Student: The target is the bacterial ferric uptake regulation protein.

Target sequence: MQRNTRQRAAICAALDAAGRPLSPAEVLAVAREQVPGLGQATVYRALKSLAEEQAIDTVALPGEAPRYEARRPQHHHHFKCTRCLRVFDVSGCPGGLAALTPPGFALEGHELVLYGRCDACTAAAA

Starting minibinder: PSYRDFDVRVEKGPESTVTVTIDGLPIRLTVLVDYDEEDGEVEAYAKAEDGDISPDDIDAEAIGARDDIYYVKIRIKV

Backbone model:
């Protein structure tokens, strides 16, 4: 549908421009710059559909509702600011994780989430 | 796969909270409804407030609207 295509394009553009995971509320706020009448239910459904199609990535932090980001092929992790609650991408991975694995176990994956204050919130506290 | 269906009524507003019972356990849901006055289209979405249900396991469909009341069918995969 033509209207649905404009809405999905605005949502994808919001994620591409952000360069970080966005909550559905953040997506709505940015996407409304292109589609002023865009509603909450439409954004949630579009994000769900886009994630199911593997067109975008879902970011699941412990105990939190999903956030979404533009699809990125490299392995990366996340940093959550405990002050403003925004989430940021973290490149790279710590070494030595195999040494934490009990003898005879095979490590098949890991997840890492960092918590602290982002640069803006650190600057505001100074 | 097993499913549980709920027909809920939500009033016009930015969002509504409803509670459904699955196997004796109360689950709080947030229900969102968009109404497009130009097209007459109604869009609905539901999510669990406590994160107990994956977005892949819950679906919502607007089945009607009358005055300021929206009728939404929610299906939960259990």
């Amino acid at each position: 549908m033509q209207r649905n295509t404009r809405q999905r394009a605005a949502i994808c553009a919001a994620l591409d421009a952000a360069g970080r995971p966005l909550s559905p509320a953040e997506v709505l706020a940015v996407a409304r710059e292109q589609v002023p009448g865009l509603g909450q239910a439409t954004v949630y459904r579009a994000l769900k559909s886009l994630a199911e199609e593997q067109a975008i990535d879902t970011v699941a932090l412990p105990g939190e509702a999903p956030r979404y980001e533009a699809r990125r092929p490299q392995h990366h992790h996340h940093f959550k600011c405990t002050r403003c609650l925004r989430v940021f991408d973290v490149s790279g991975c710590p070494g030595g994780l195999a040494a934490l694995t009990p003898p005879g176990f095979a490590l098949e994956g890991h997840e890492l989430v960092l918590y602290g204050r982002c640069d803006a919130c650190t600057a505001a506290a100074a | 796969p097993s499913y549980r269906d709920f027909d809920v009524r939500v009033e016009k507003g930015p969002e509504s909270t409803v509670t459904v019972t699955i196997d004796g356990l109360p689950i709080r849901l947030t229900v969102l409804v968009d109404y497009d006055e130009e097209d007459g289209e109604v869009e609905a979405y539901a999510k669990a407030e406590d994160g107990d249900i994956s977005p892949d396991d819950i679906d919502a469909e607007a089945i009607g609207a009358r005055d300021d009341i929206y009728y939404v069918k929610i299906r939960i995969k259990v």

Tutor: All structures and binding effects here are computed predictions, not laboratory measurements.

Student: The first step is K47Y. Binder K47 lies against target Y44 and hydrogen-bonds to it. What happens?

Tutor: Predicted affinity is about the same, so the starting design remains our reference, the best so far. Tyrosine keeps both contacts and also reaches target A65, without evident benefit.

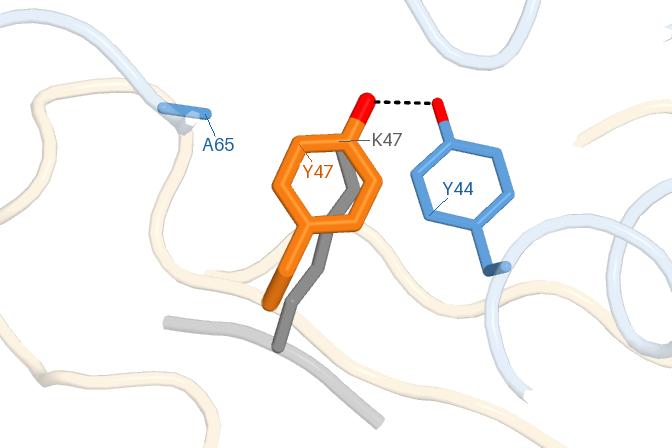
K47Y beside target Y44 and A65, with the old side chain gray, the new one orange and target residues blue. Each close-up shows one of several predicted models, with close polar atoms joined by dashes; only those that persist from model to model count as bonds in the text.

Student: What about L32R? The leucine rests against target Q40, A41 and Y44.

Tutor: The modelled interaction gets far weaker, and no reliable pose emerges. A long, charged side chain probably suits this helix surface less than compact, nonpolar leucine.

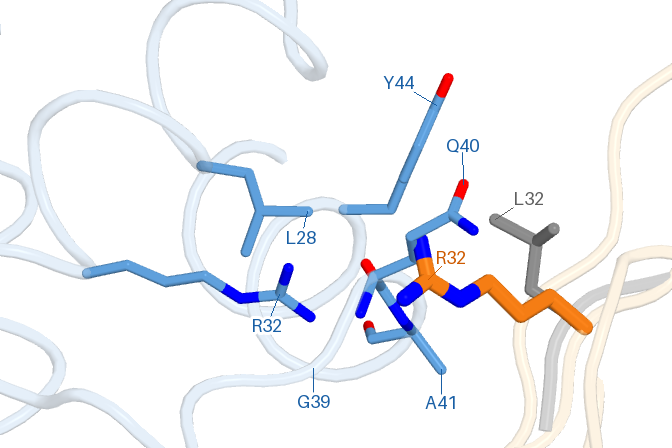
L32R with target Q40, A41 and Y44 among the surrounding residues.

Student: Binder D36 forms a salt bridge with target R3. How does D36N fare?

Tutor: It is expected to enhance affinity and becomes the reference. Asparagine hydrogen-bonds to target Q7, while binder E38 and E43 gain contacts with target Q7 and T42, respectively. These may outweigh the losses, which include salt bridges to target R3 and R45.

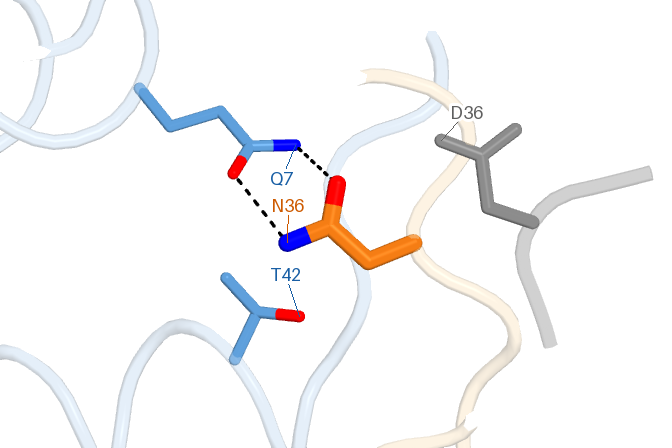
D36N with target Q7 and T42.

Student: And K47Y on this reference, where the lysine still touches and hydrogen-bonds to target Y44?

Tutor: Modelled binding hardly changes, so lysine stays. The ring leans on Y44 without the hydrogen bond, and binder A60 loses its backbone bond to target R45.

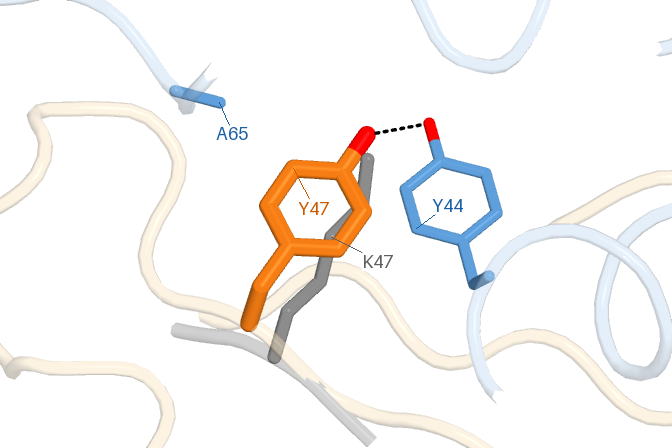
K47Y near target Y44 and A65.

Student: Binder E38 sits in a loop, touching target Q7 and bonding to its backbone. What does E38H do?

Tutor: A large drop in affinity is predicted. Histidine finds no lasting contact, which suggests that the carboxylate helps hold this loop to the target.

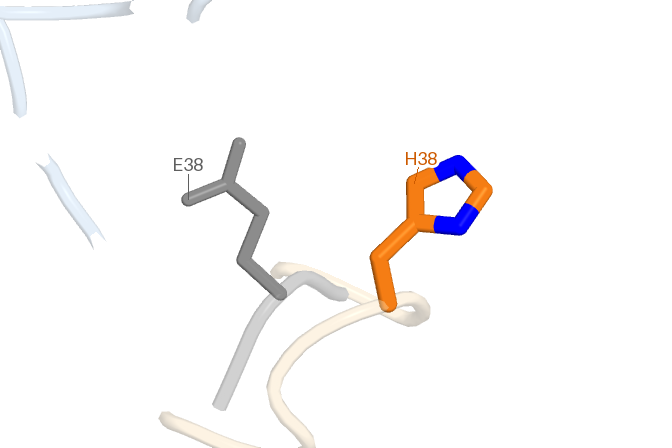
E38H, with no target residue close enough to be drawn.

Student: Next is D52L, at a loop position with no consistent target contact.

Tutor: The modelled interaction gets stronger, and the mutation is carried forward. Leucine makes no consistent contact either, but binder D50 now meets target E64, and binder P55 meets target P66. The effect may be indirect, through the loop's shape.

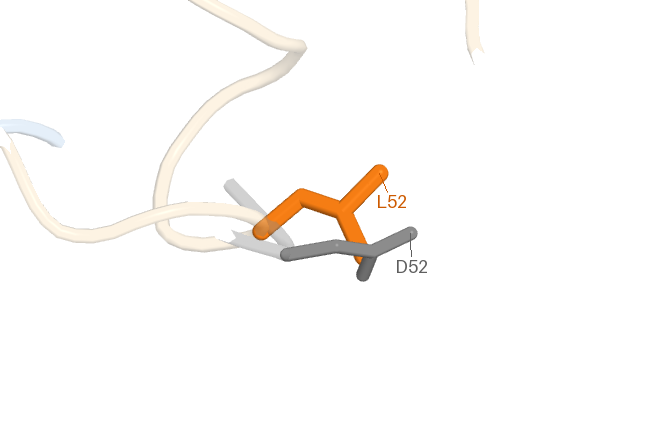
D52L, with no target residue near enough to show.

Student: This step pairs N36D with P55F. Binder N36 bonds to target Q7, while P55 touches target P66 and bonds through its backbone to target K48.

Tutor: Together they are expected to reduce affinity sharply, and the binder cannot be placed with confidence. Reversing D36N could hurt, as could swapping rigid proline for a bulky ring, but the effects cannot be separated.

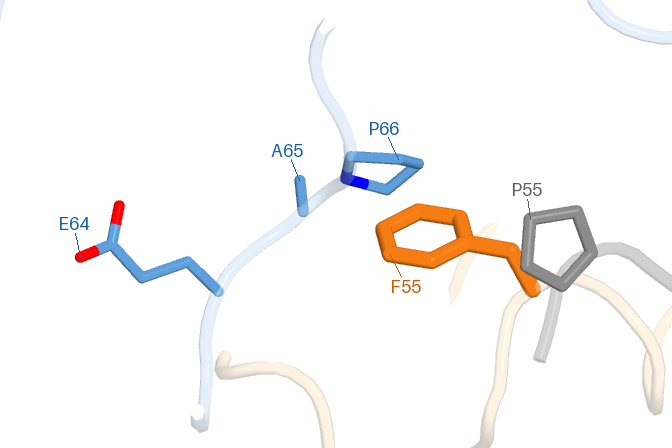
P55F with target E64, A65 and P66.

Student: Suppose N36D, again replacing the partner of target Q7, comes with E43D. Binder E43 lies against target T42 and R45.

Tutor: Computed binding is much weaker. Both aspartates form salt bridges with target R3, and D43 holds T42 but not R45, while binder E38 stops resting on Q7. The pair may draw the binder away from more useful contacts.

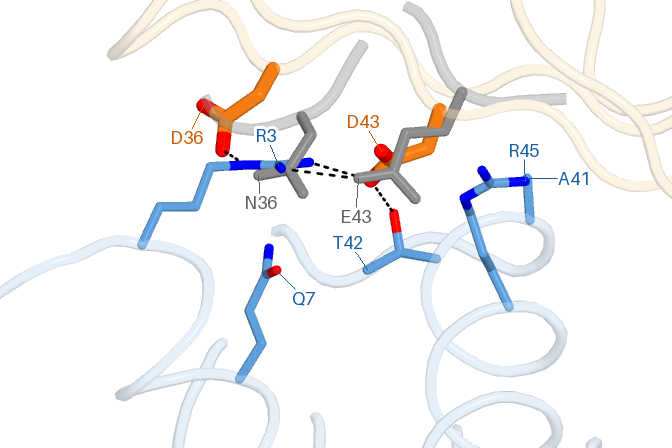
E43D and N36D with target R3, Q7, T42 and R45.

Student: How about D39I with E43R? Binder D39 only grazes target R3, and E43 touches target T42 and R45.

Tutor: Predicted affinity falls steeply, with no dependable pose. Placing arginine beside target R45 could cause repulsion, though D39I may also contribute.

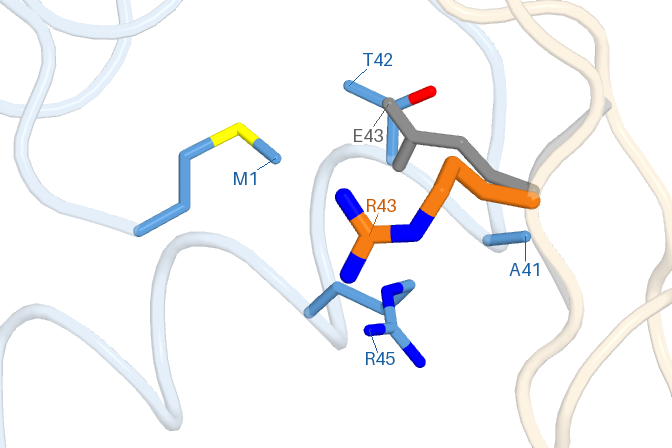
E43R with target A41, T42 and R45.

Student: Then L32E with E43Q? The leucine covers target Q40, A41 and Y44, and the glutamate meets target T42 and R45.

Tutor: This pair greatly weakens the modelled interaction and leaves the placement uncertain. As with L32R, a charge replaces the leucine, which is a plausible cause, but E43Q is not tested alone.

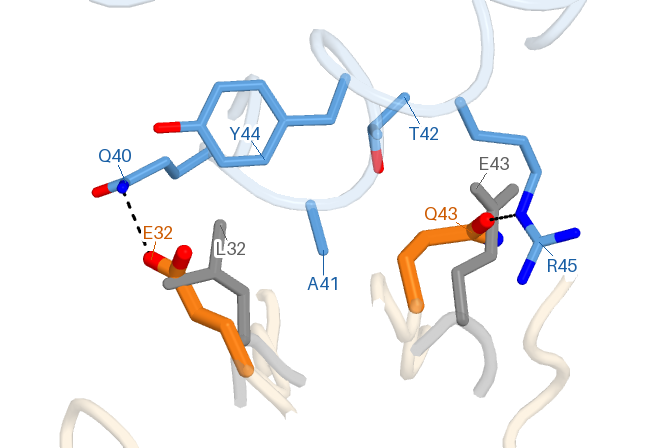
L32E and E43Q with target Q40, A41, T42, Y44 and R45.

Student: What does K47Y do now that the lysine touches target Y44 without a hydrogen bond?

Tutor: Expected affinity stays level, and the reference stands. Tyrosine adds a hydrogen bond to Y44, perhaps offset by losses elsewhere, including the bond from binder D34 to the backbone of target T42.

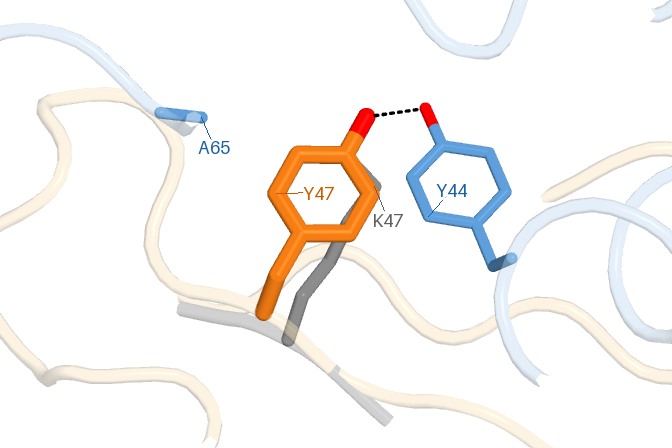
K47Y alongside target Y44 and A65.

Student: And D34N together with K47Y? Binder D34 touches target G39 and A41 and bonds to the backbone of Q40, A41 and T42, while K47 rests on target Y44.

Tutor: The combination is expected to enhance affinity, and both mutations enter the reference. N34 keeps the aspartate's contacts and adds a bond to the T42 side chain. Y47 bonds to Y44 and touches it and target A65, and binder Y45 reaches target K48. Since K47Y alone changes little, D34N seems to matter, either by itself or in concert with the tyrosine.

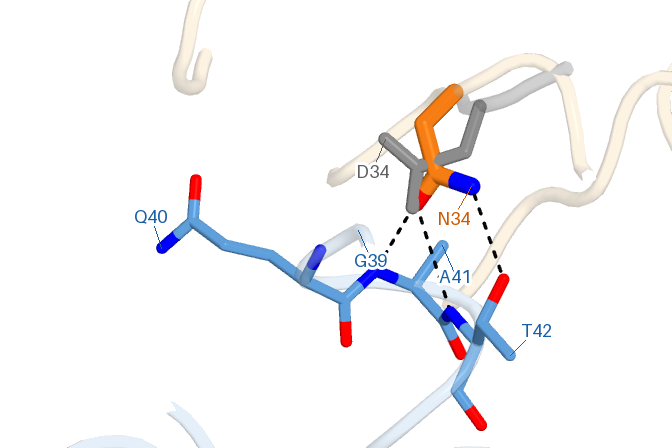
D34N with target G39, Q40, A41 and T42.

Student: What if N34M replaces that asparagine, with its bonds to target Q40, A41 and T42?

Tutor: The interaction becomes far weaker in the model, and no trustworthy pose remains. Methionine is longer and cannot reproduce those hydrogen bonds, so the start of this target helix probably needs a short polar partner.

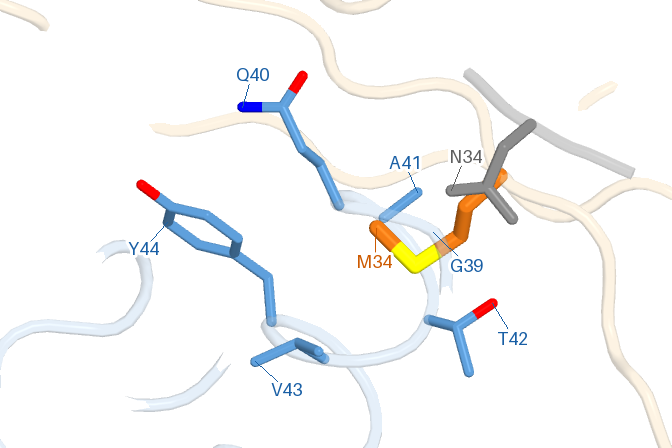
N34M with target residues G39 through Y44.

Student: Binder P14, in a loop, just brushes target Q40. What comes of P14F?

Tutor: There is no appreciable change in predicted affinity, so proline stays. Phenylalanine settles on nothing in the target, consistent with a peripheral position.

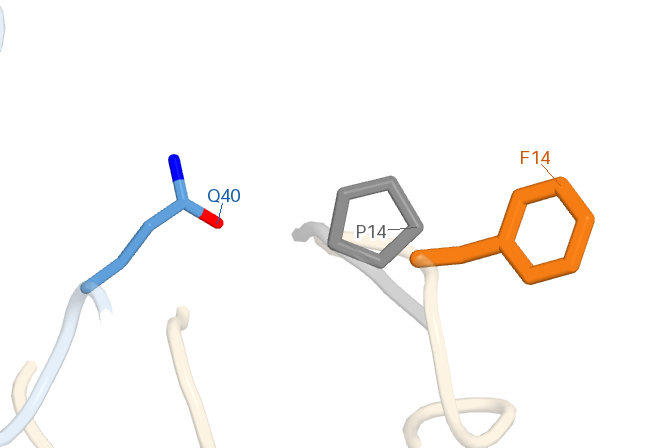
P14F with target Q40.

Student: And A44V? This binder alanine bonds to target R45 through its backbone.

Tutor: It is expected to reduce affinity. The backbone bond survives, and binder D59 even gains a salt bridge to target K48, so the contacts do not explain the decline.

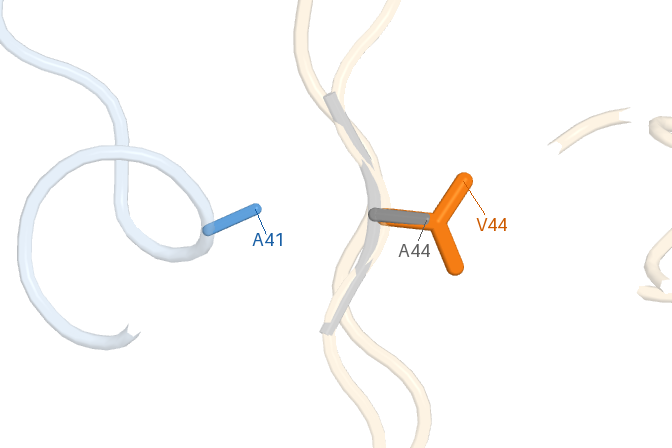
A44V with target A41.

Student: Binder Y47 bonds to target Y44 and lies against it and A65. How does Y47W compare?

Tutor: Modelled binding weakens greatly, with no convincing pose. Tryptophan lacks the hydroxyl and may be too broad for a site that accepts either tyrosine or flexible lysine.

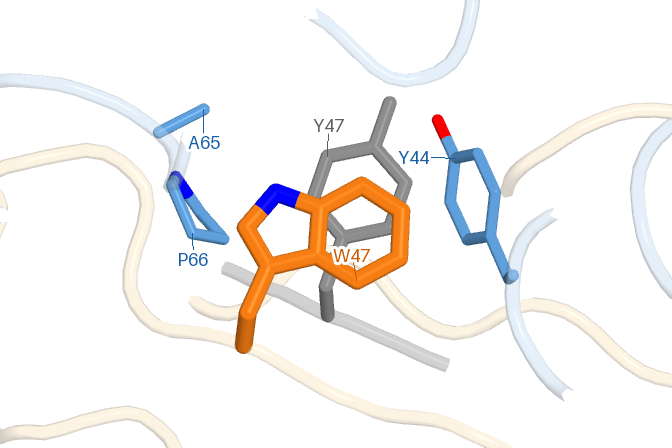
Y47W with target Y44, A65 and P66.

Student: Now E38D with D56K. Binder E38 touches target T5 and Q7, bonding to T5 and the Q7 backbone, while D56 sits near the like charge of target E52.

Tutor: Affinity is predicted to be much the same, and neither is kept. D38 forms a salt bridge with target R6 and still engages Q7, while K56 has no persistent partner. The shorter acid seems a workable substitute, and removing the like-charge pair brings no visible gain in this combination.

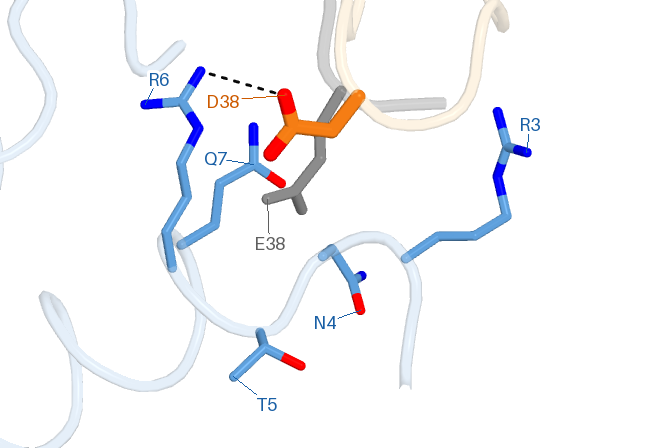
E38D with target T5, R6 and Q7.

Student: What about V33E, where the valine makes only glancing contact with target A41?

Tutor: The computed interaction is essentially unchanged, so valine remains. Glutamate also scarcely meets A41, suggesting that this side chain contributes little to the interface.

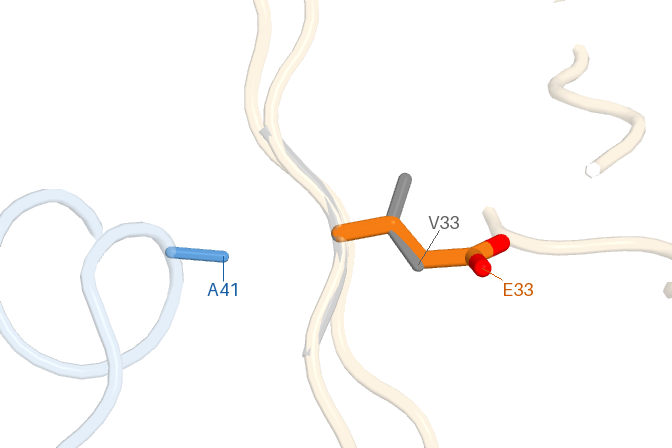
V33E with target A41.

Student: Which design is best overall?

Tutor: The reference carrying D34N, D36N, K47Y and D52L. It has a confidently modelled interface and is predicted to bind far more strongly than the starting design.

Final sequence: PSYRDFDVRVEKGPESTVTVTIDGLPIRLTVLVNYNEEDGEVEAYAYAEDGLISPDDIDAEAIGARDDIYYVKIRIKV

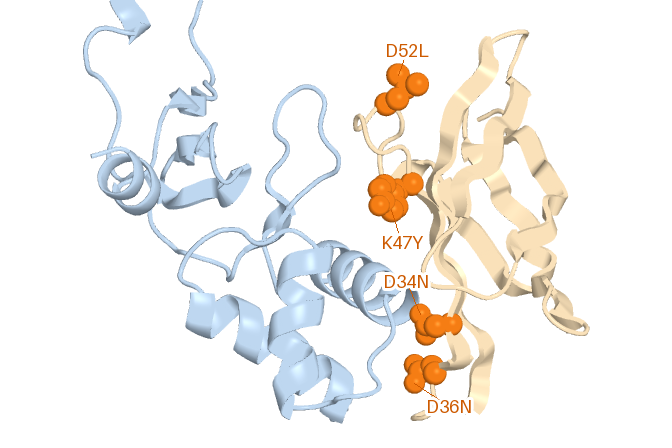
The final complex, with the target pale blue, the binder pale orange and the mutated side chains as orange spheres.

Student: So what does this target want from a binder?

Tutor: The predictions favor binder strands lying across the target helix that carries Q40, A41, Y44, R45 and K48. Binder L32 supplies nonpolar contact, and short, polar N34 hydrogen-bonds to the helix's start. Binder Y45, never varied, lies along the helix, and position 47 meets target Y44 with tyrosine or lysine. Glutamate is favored at binder position 43, beside target T42 and R45, although its replacements appear only in double mutations.

Around that core, the predictions favor neutral N36 and an acid at binder position 38, both facing target Q7. They also favor leucine at binder position 52, which may help its loop meet target E64 through P66.

In the binder, they argue against a charge at 32, methionine at 34, histidine at 38, valine at 44 and tryptophan at 47. Extra salt bridges are no guarantee of stronger predicted binding, and well-placed neutral hydrogen-bonding groups appear to serve better at 34 and 36.